# Side-chain swaps in a minibinder against a phosphoribohydrolase

The target was cytokinin riboside 5'-monophosphate phosphoribohydrolase from Bacteroidota.

Target sequence: MNICVFCSSSNAINDKYFEAAQNLGELIGKGGHNLINGGANVGLMEAATIAASKAGAKTVGIIPERMIGRSLASNNSHEVIITTDMMERKAQMRDMSDAFIALPGGFGTLEEILEVITLRQLSYHHKPIVFVNTNNFFDHLFKQFELSYVELFAKDIYRQLYFVAETPEEAMKYIENYEEVELDSKWFKVPEK

Starting binder: SIKTMRLSAEQAQAYLKRVVGGDPDALRLSEMNSNFAGMSAEEREAFRQSLREQGDPAADYFS

Modelled complex:
Amino acid sequence: MNICVFCSSSNAINDKYFEAAQNLGELIGKGGHNLINGGANVGLMEAATIAASKAGAKTVGIIPERMIGRSLASNNSHEVIITTDMMERKAQMRDMSDAFIALPGGFGTLEEILEVITLRQLSYHHKPIVFVNTNNFFDHLFKQFELSYVELFAKDIYRQLYFVAETPEEAMKYIENYEEVELDSKWFKVPEK
Amino acid sequence: SIKTMRLSAEQAQAYLKRVVGGDPDALRLSEMNSNFAGMSAEEREAFRQSLREQGDPAADYFS
């Protein structure tokens, strides 16, 4: 499977986040999968790329041309795709991938995982989506989701659009055993044009 | 996109060196980033301490 990982590109974060990224990368490679990510040679993103490559995964980094001067692409990616802009980068990451995982990260990570959740909600895809909740990092995000369910901004059945894993191992088990969740078909119709 | 490029690791590295113009500080930081990301927790802390003790300006990027 091609597994897309959204995560931070910061070095100055707690070591437990690095350990989870390294473990996830190792499990992707040992499971015979490939890693797709944003291609930066920094932080959790590089940690996952190195670990996955060492464990035998093909690694693909996707980076927009404008960002190359700000972040160097990883030497540990087997392939680097340089896109013209961020919109193409996100499209390539989604289209190449069979599954999506968010590790802890900043606004870019949150934007990317929420985009794939929204696209699944709207039936543009049926792929598994997982949060790896290292150190309970996403707990405040999940509290915000709860308010959206309680206040009826989101239907309760949309809890099935994503899975919350406590560990990289749990995330990989979910993905490897994933079966499409059949929700009410009238809610997953793509609008006609 | 029509302008999307697909590069091997070697081609990507050559492209990056051309874009940064062979800037030795950018190339050094690039190597430090990759080494750091491959370290254990103990190795990362030793690396941070080494940079601080040497007064290396890169220390701010790793702690």

However plausible, all structures and binding effects here are predictions, not measurements.

## Lys3Tyr

Binder Lys3, in the N-terminal loop, only grazed target Ile82 and Thr84. The tyrosine mutant scored below the starting design, which remained the current lead. It could not be placed reliably on the target, so contacts offered no explanation.

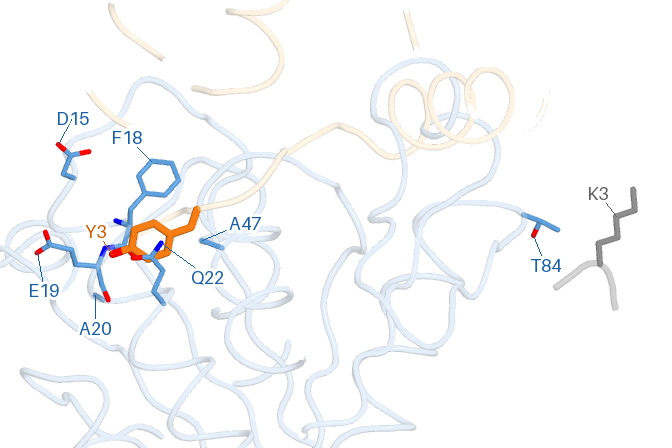
Lys3Tyr laid onto the earlier pose, with the old side chain gray, the new one orange and target residues, including Phe18, Gln22 and Thr84, blue. Each close-up shows one of several predicted models, with close polar atoms joined by dashes; the discussion ignores those that don't recur across predictions.

## Ser1Gln, Met39Ile and Ala41Val

The binder's terminal Ser1 had no consistent partner, the backbone of loop residue Met39 hydrogen-bonded to target Gln22, and Ala41 in helix 3 rested against target Asp15. With all three swapped, the mutant was expected to be a weaker binder. Its binding geometry was uncertain, and no single swap could be blamed.

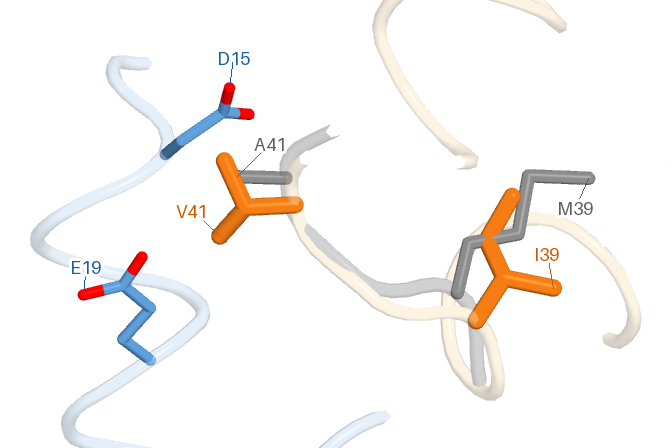
Ala41Val and Met39Ile, with target Asp15 and Glu19.

## Phe62Thr

Near the binder's C-terminus, loop residue Phe62 lay against target Asn11. Threonine here scored below the current lead. No dependable pose emerged, though the small side chain may have been unable to cover the surface that the ring had.

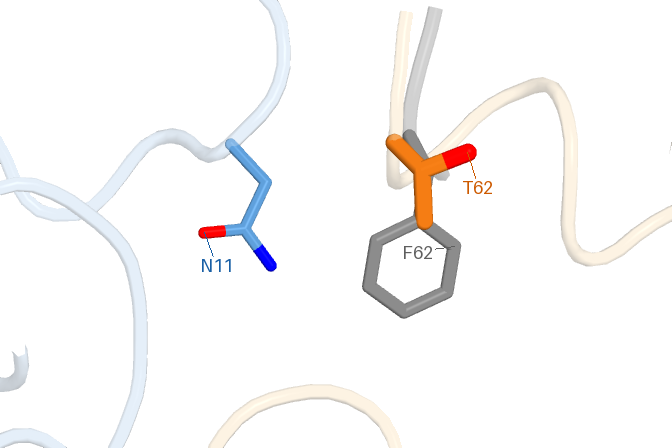
Phe62Thr, with target Asn11.

## Tyr61Ser

In the same binder loop, Tyr61 made only glancing contact with target Asn11 and Ala12. The serine mutant scored about level with the current lead and was not kept. Serine brushed the same residues, suggesting that the aromatic ring had contributed little.

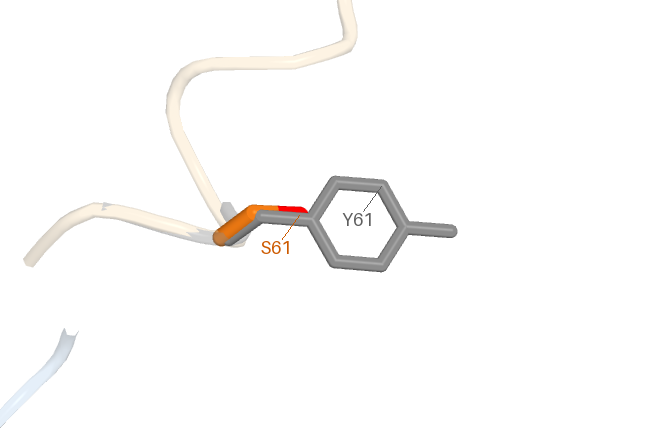
Tyr61Ser, with no target residue near enough to draw.

## Tyr61Lys

Binder Tyr61, at the fringe of target Asn11 and Ala12, was next swapped for lysine. This mutant scored above the current lead and replaced it. The contacts did not explain why: lysine stayed peripheral, while binder Ser30 lost a backbone hydrogen bond to target Asn41 and binder Asn33 lost its packing there. Longer-range attraction to an acidic target residue such as Asp15 was one possibility.

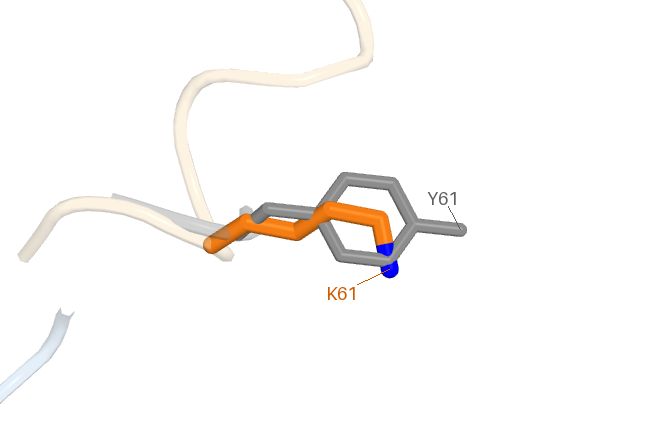
Tyr61Lys, with no target residue within drawing distance.

## Met39Gln

Binder Met39, between helices 2 and 3, hydrogen-bonded to target Gln22 through its backbone. With glutamine, the design was expected to be a much weaker binder, and its position on the target became uncertain. Glutamine offers the same backbone groups, so methionine's nonpolar side chain may have mattered for supporting the binder's own fold.

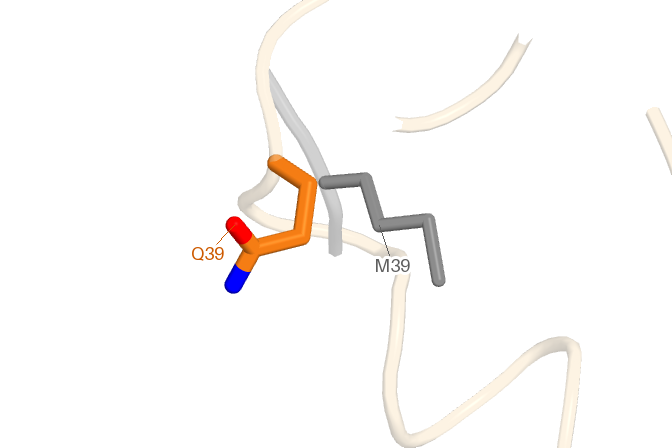
Met39Gln laid onto the earlier pose, with no target residue near enough to draw.

## Ile2Leu, Tyr15Arg and Asp60Ser

Binder loop residues Ile2 and Asp60 skimmed target Thr84 and Ala12, respectively. Tyr15, in binder helix 1, hydrogen-bonded to target Glu65 and lay against Ile68 and Ile82. The triple mutant scored much like the current lead and was set aside. Binder Leu2 packed against target Thr84, Ser60 stayed peripheral, and Arg15 formed a salt bridge to target Glu65 but left both isoleucines. Gains and losses may have cancelled.

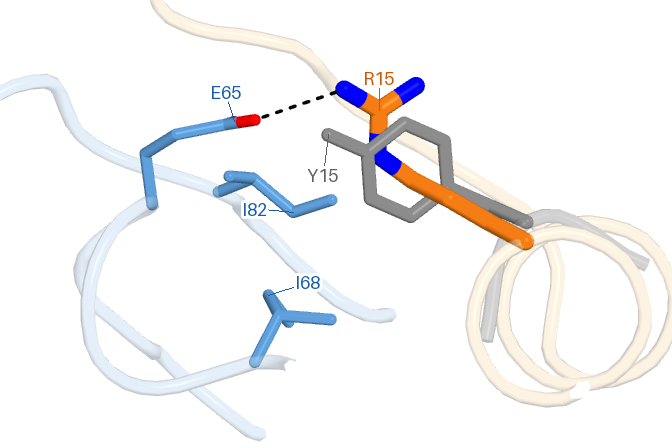
Tyr15Arg, with target Glu65, Ile68 and Ile82.

## Met5Tyr, Ala9Leu and Arg44Asn

Met5, in the binder's strand, paired backbones with target Ile82 and packed against it. Ala9 in helix 1 grazed target Ser77 and His78, while Arg44 in helix 3 leaned on target Phe18 and formed a salt bridge to Asp15. This combination scored far below the current lead and gave no trustworthy pose. Asparagine cannot form that salt bridge, but either of the bulkier replacements could also have been responsible.

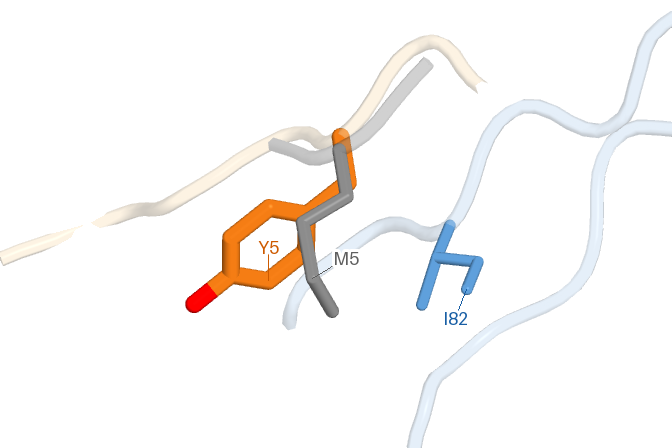
Met5Tyr, with target Ile82.

## Ile2Phe

In the binder's N-terminal loop, Ile2 scarcely reached target Thr84. The phenylalanine mutant was expected to be a stronger binder and became the current lead. Its ring settled against target Glu65, Ile82, Thr83 and Thr84. Covering this patch with a broad, flat side chain probably outweighed the loss of binder Tyr15's hydrogen bond to target Glu65.

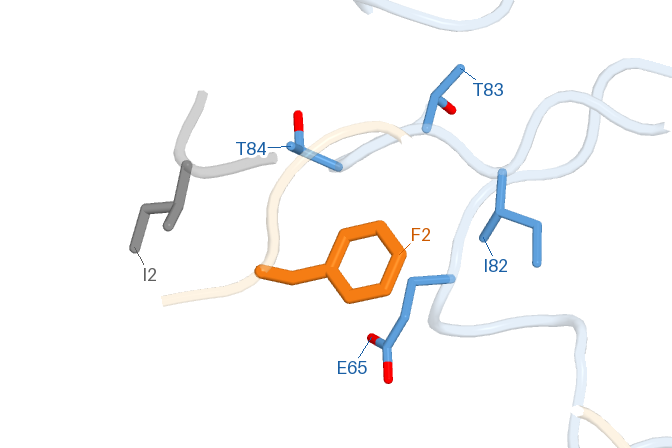
Ile2Phe, with the old binder laid onto the new pose beside target Glu65, Ile82, Thr83 and Thr84.

## Leu16Gln, Ala26Leu and Ser34Thr

Leu16 in binder helix 1 touched target Ile68. In helix 2, Ala26 had no regular partner and Ser34 hydrogen-bonded to target Glu46. The mutant scored far above the current lead, and all three swaps were carried forward.

Binder Gln16 packed against target Ile68, Ser71 and Ala73 and hydrogen-bonded to the backbone of Leu72 and Ala73. Binder Leu26 reached target Arg70, and Thr34 added packing against target Glu46 while keeping the hydrogen bond. Binder Ser30 also switched its hydrogen bonding from target Asn41 to Ser71.

Each swap plausibly helped: an amide can satisfy exposed loop backbone, leucine can lie along arginine's hydrocarbon stem, and threonine adds a methyl without sacrificing the hydroxyl. This mutant could not separate their contributions.

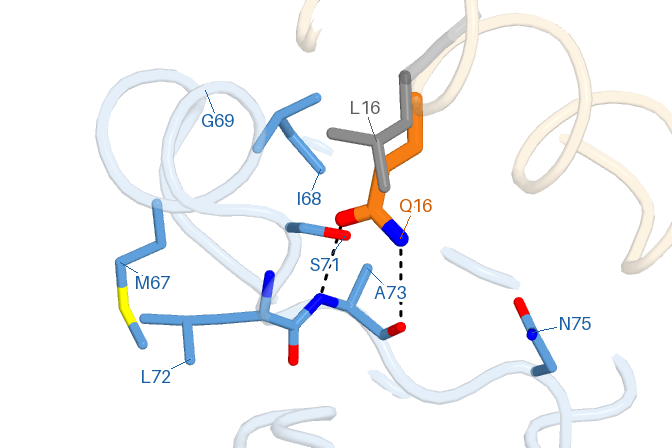
Leu16Gln, with target residues including Ile68, Ser71, Leu72 and Ala73.

## Phe2Val, Leu26Ala and Lys61Tyr

Binder Phe2 covered the patch around target Ile82, Leu26 met target Arg70, and Lys61 skirted target Asn11 and Ala12. Swapping all three gave what was expected to be a much weaker binder. Val2 retained only target Thr84, Ala26 lost steady contact, and Tyr61 remained marginal. The shorter side chains at 2 and 26 probably left useful surface uncovered, though undoing the earlier lysine swap may also have counted.

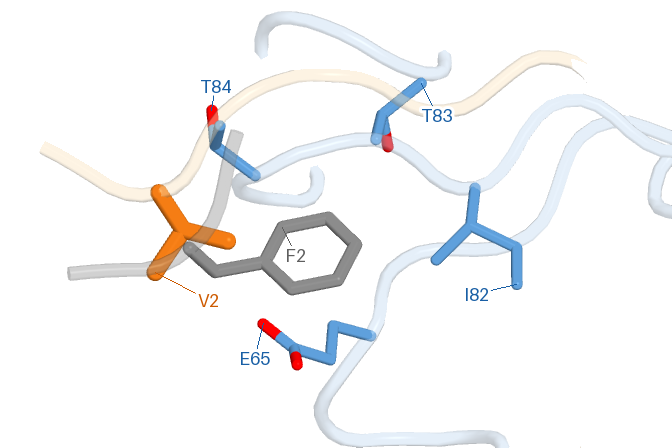
Phe2Val, with target Glu65, Ile82, Thr83 and Thr84.

## Lys61Leu

Binder Lys61, in light contact with target Asn11 and Ala12, was now changed alone. Leucine scored below the current lead. Its own contacts were just as faint, although distant binder Gln16 lost part of its hold on the target loop. Together with the serine and tyrosine results, this hinted that positive charge mattered more than size at position 61.

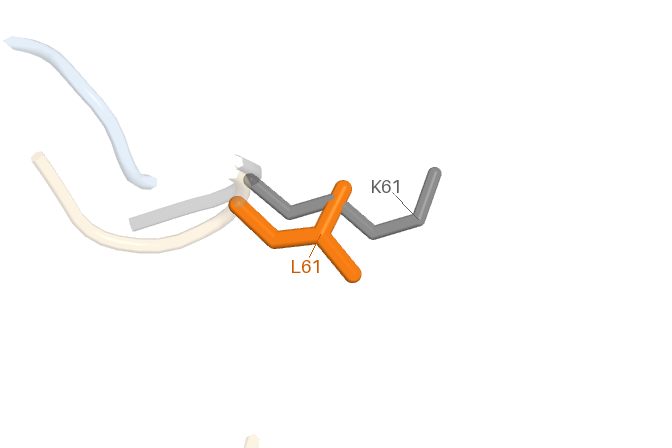
Lys61Leu, with no target residue close enough to show.

## Tyr15Phe

Binder Tyr15 rested on target Ile68 and Ile82, and this swap removed only its hydroxyl. The mutant was expected to be a weaker binder. The ring kept both partners, so its direct contacts did not explain the drop. Among other shifts, binder Gln16 lost packing against target Ile68 and Ser71 and its bond to the Leu72 backbone, so the hydroxyl may have helped indirectly.

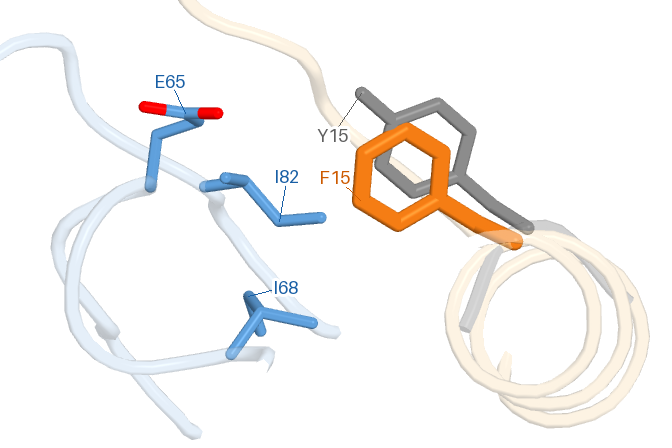
Tyr15Phe, with target Glu65, Ile68 and Ile82.

## Arg6Asn, Ala9Arg and Tyr15Phe

Arg6, in the binder's strand, formed a salt bridge to target Glu79 and lay against Ile81. Binder Ala9 by now touched target His78 and shared a backbone hydrogen bond with it, while Tyr15 met target Ile68 and Ile82. Together the swaps scored below the current lead.

Binder Asn6 kept only target Ile81, Phe15 kept its packing, and Arg9 added hydrogen bonds to target His78 and the backbone of Asn75 and Ser77. The new bonds apparently did not compensate for the other changes. Since Tyr15Phe was unfavorable alone, the cost of the lost salt bridge remained unclear.

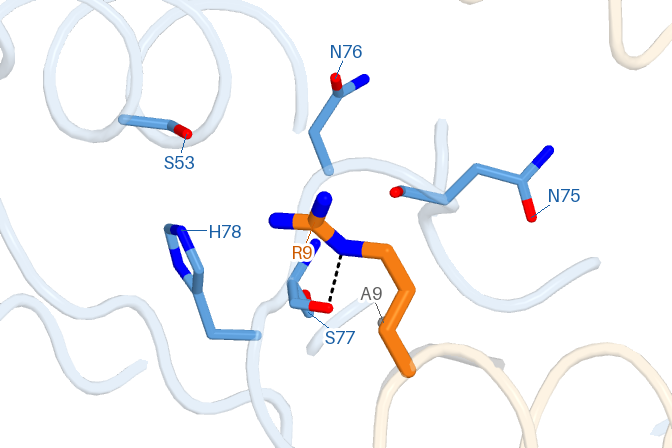
Ala9Arg, with target residues including Asn75, Ser77 and His78.

## Ser30Asn, Ala41His and Arg48His

Ser30 in binder helix 2 hydrogen-bonded to the side chain and backbone of target Ser71. In helix 3, Ala41 touched target Asp15, while Arg48 formed a salt bridge to that aspartate and bonded to the target's Ile13 backbone. The mutant scored far below the current lead.

Binder Asn30 preserved the bonds to target Ser71 and His41 gained one to target Asp15, but His48 had no lasting contact, and Leu26 slipped off target Arg70. Histidine is shorter than arginine and mostly neutral, making Arg48His a likely but unproven cause.

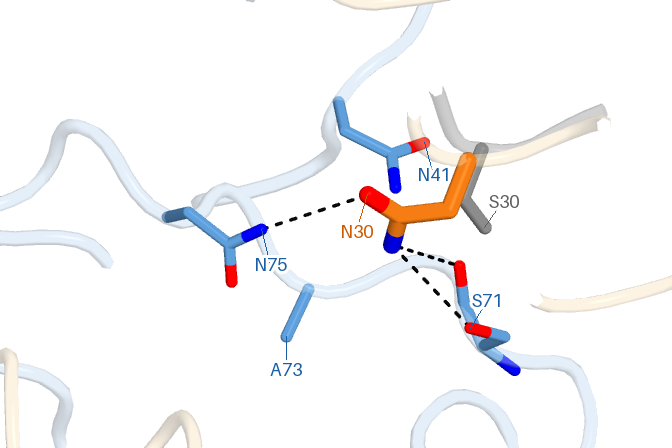
Ser30Asn, with target Asn41, Ser71, Ala73 and Asn75.

## Met5Asp

Binder Met5 engaged target Ile82 through both a backbone hydrogen bond and packing. With aspartate there, a much weaker binder was expected. The backbone bond survived but the packing vanished, and binder Phe2 lost target Glu65, Ile82 and Thr83. A short, charged side chain is costly to bury beside isoleucine, and it probably unsettled the neighboring ring too.

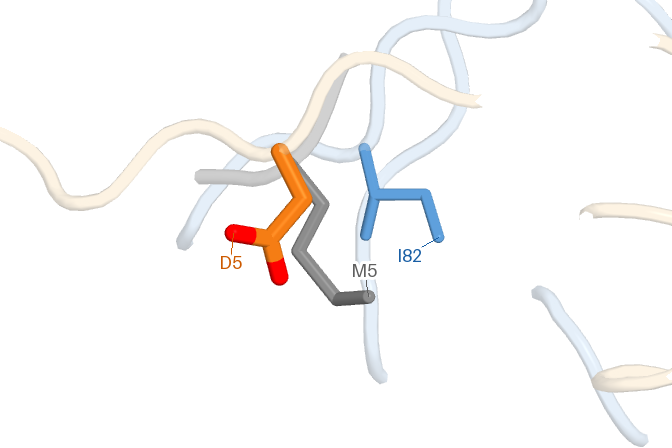
Met5Asp, with target Ile82.

## Leu26Gln

Leu26 in binder helix 2 lay against target Arg70. The glutamine mutant scored below the current lead. Gln26 merely brushed target Gly69, Arg70 and Ser71, and binder Asn33 lost a hydrogen bond to target Asn41. This single swap suggested that nonpolar packing suited the site, even though the target partner was charged.

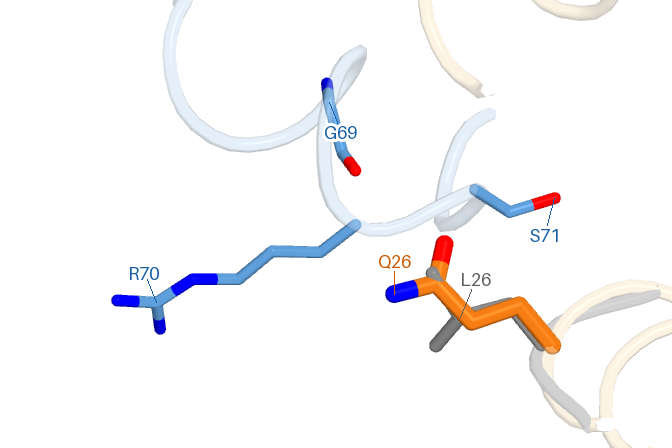
Leu26Gln, with target Gly69, Arg70 and Ser71.

## Leu7Met, Ala41Ile and Arg44Ile

Leu7, in the binder's strand, paired backbones with target Val80 and touched Ile82. Binder Ala41 and Arg44 both met target Asp15, with the arginine forming a salt bridge and also contacting target Phe18. This mutant was expected to be a far weaker binder.

Binder Met7 kept the strand contacts and Ile41 additionally reached target Glu19, but Ile44 retained only target Phe18. Losing the salt bridge while crowding an aspartate with nonpolar groups was a plausible cause, although no swap was tested alone.

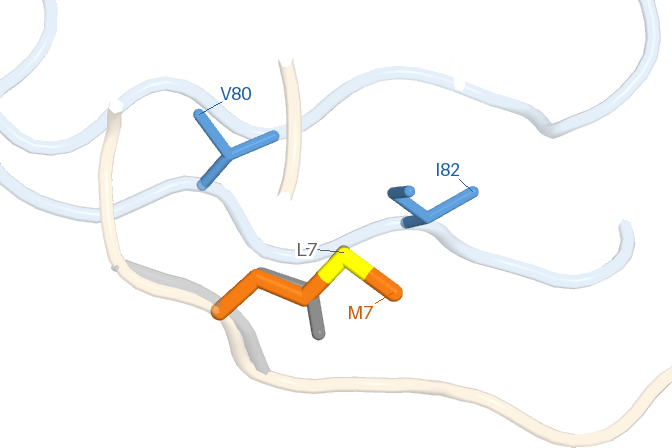
Leu7Met, with target Val80 and Ile82.

## What this target wants from a binder

The best design carried Ile2Phe, Leu16Gln, Ala26Leu, Ser34Thr and Tyr61Lys. It scored far above the start, with a confidently predicted interface.

Final binder: SFKTMRLSAEQAQAYQKRVVGGDPDLLRLSEMNTNFAGMSAEEREAFRQSLREQGDPAADKFS

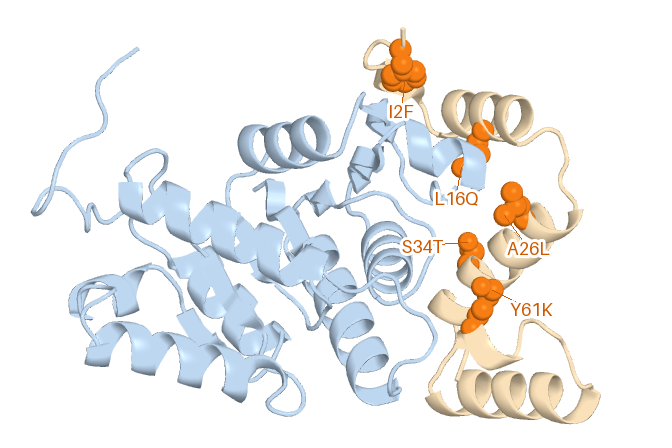
The whole final complex, with the target pale blue, the binder pale orange and side chains that differ from the start as orange spheres.

Along the target's Val80 to Thr84 stretch, the predictions favored backbone pairing through binder positions 5 and 7, nonpolar side chains against target Ile82, and an aromatic ring at binder position 2. Tyrosine was preferred to phenylalanine at binder position 15.

Around target Ile68 to Ala73, they favored glutamine at binder position 16 for backbone hydrogen bonds and leucine at 26 for packing, together with threonine at 34 against target Glu46. Of these three, only leucine had support from a single swap.

Near target Asp15, the favored design kept long, positive arginines at binder positions 44 and 48, although these were only replaced alongside other residues. The predictions also preferred binder Met39, Lys61 and Phe62. They argued against aspartate at binder position 5, glutamine at 26 or 39, threonine at 62, and combinations that gave up a salt bridge to target Asp15, even when new contacts appeared elsewhere.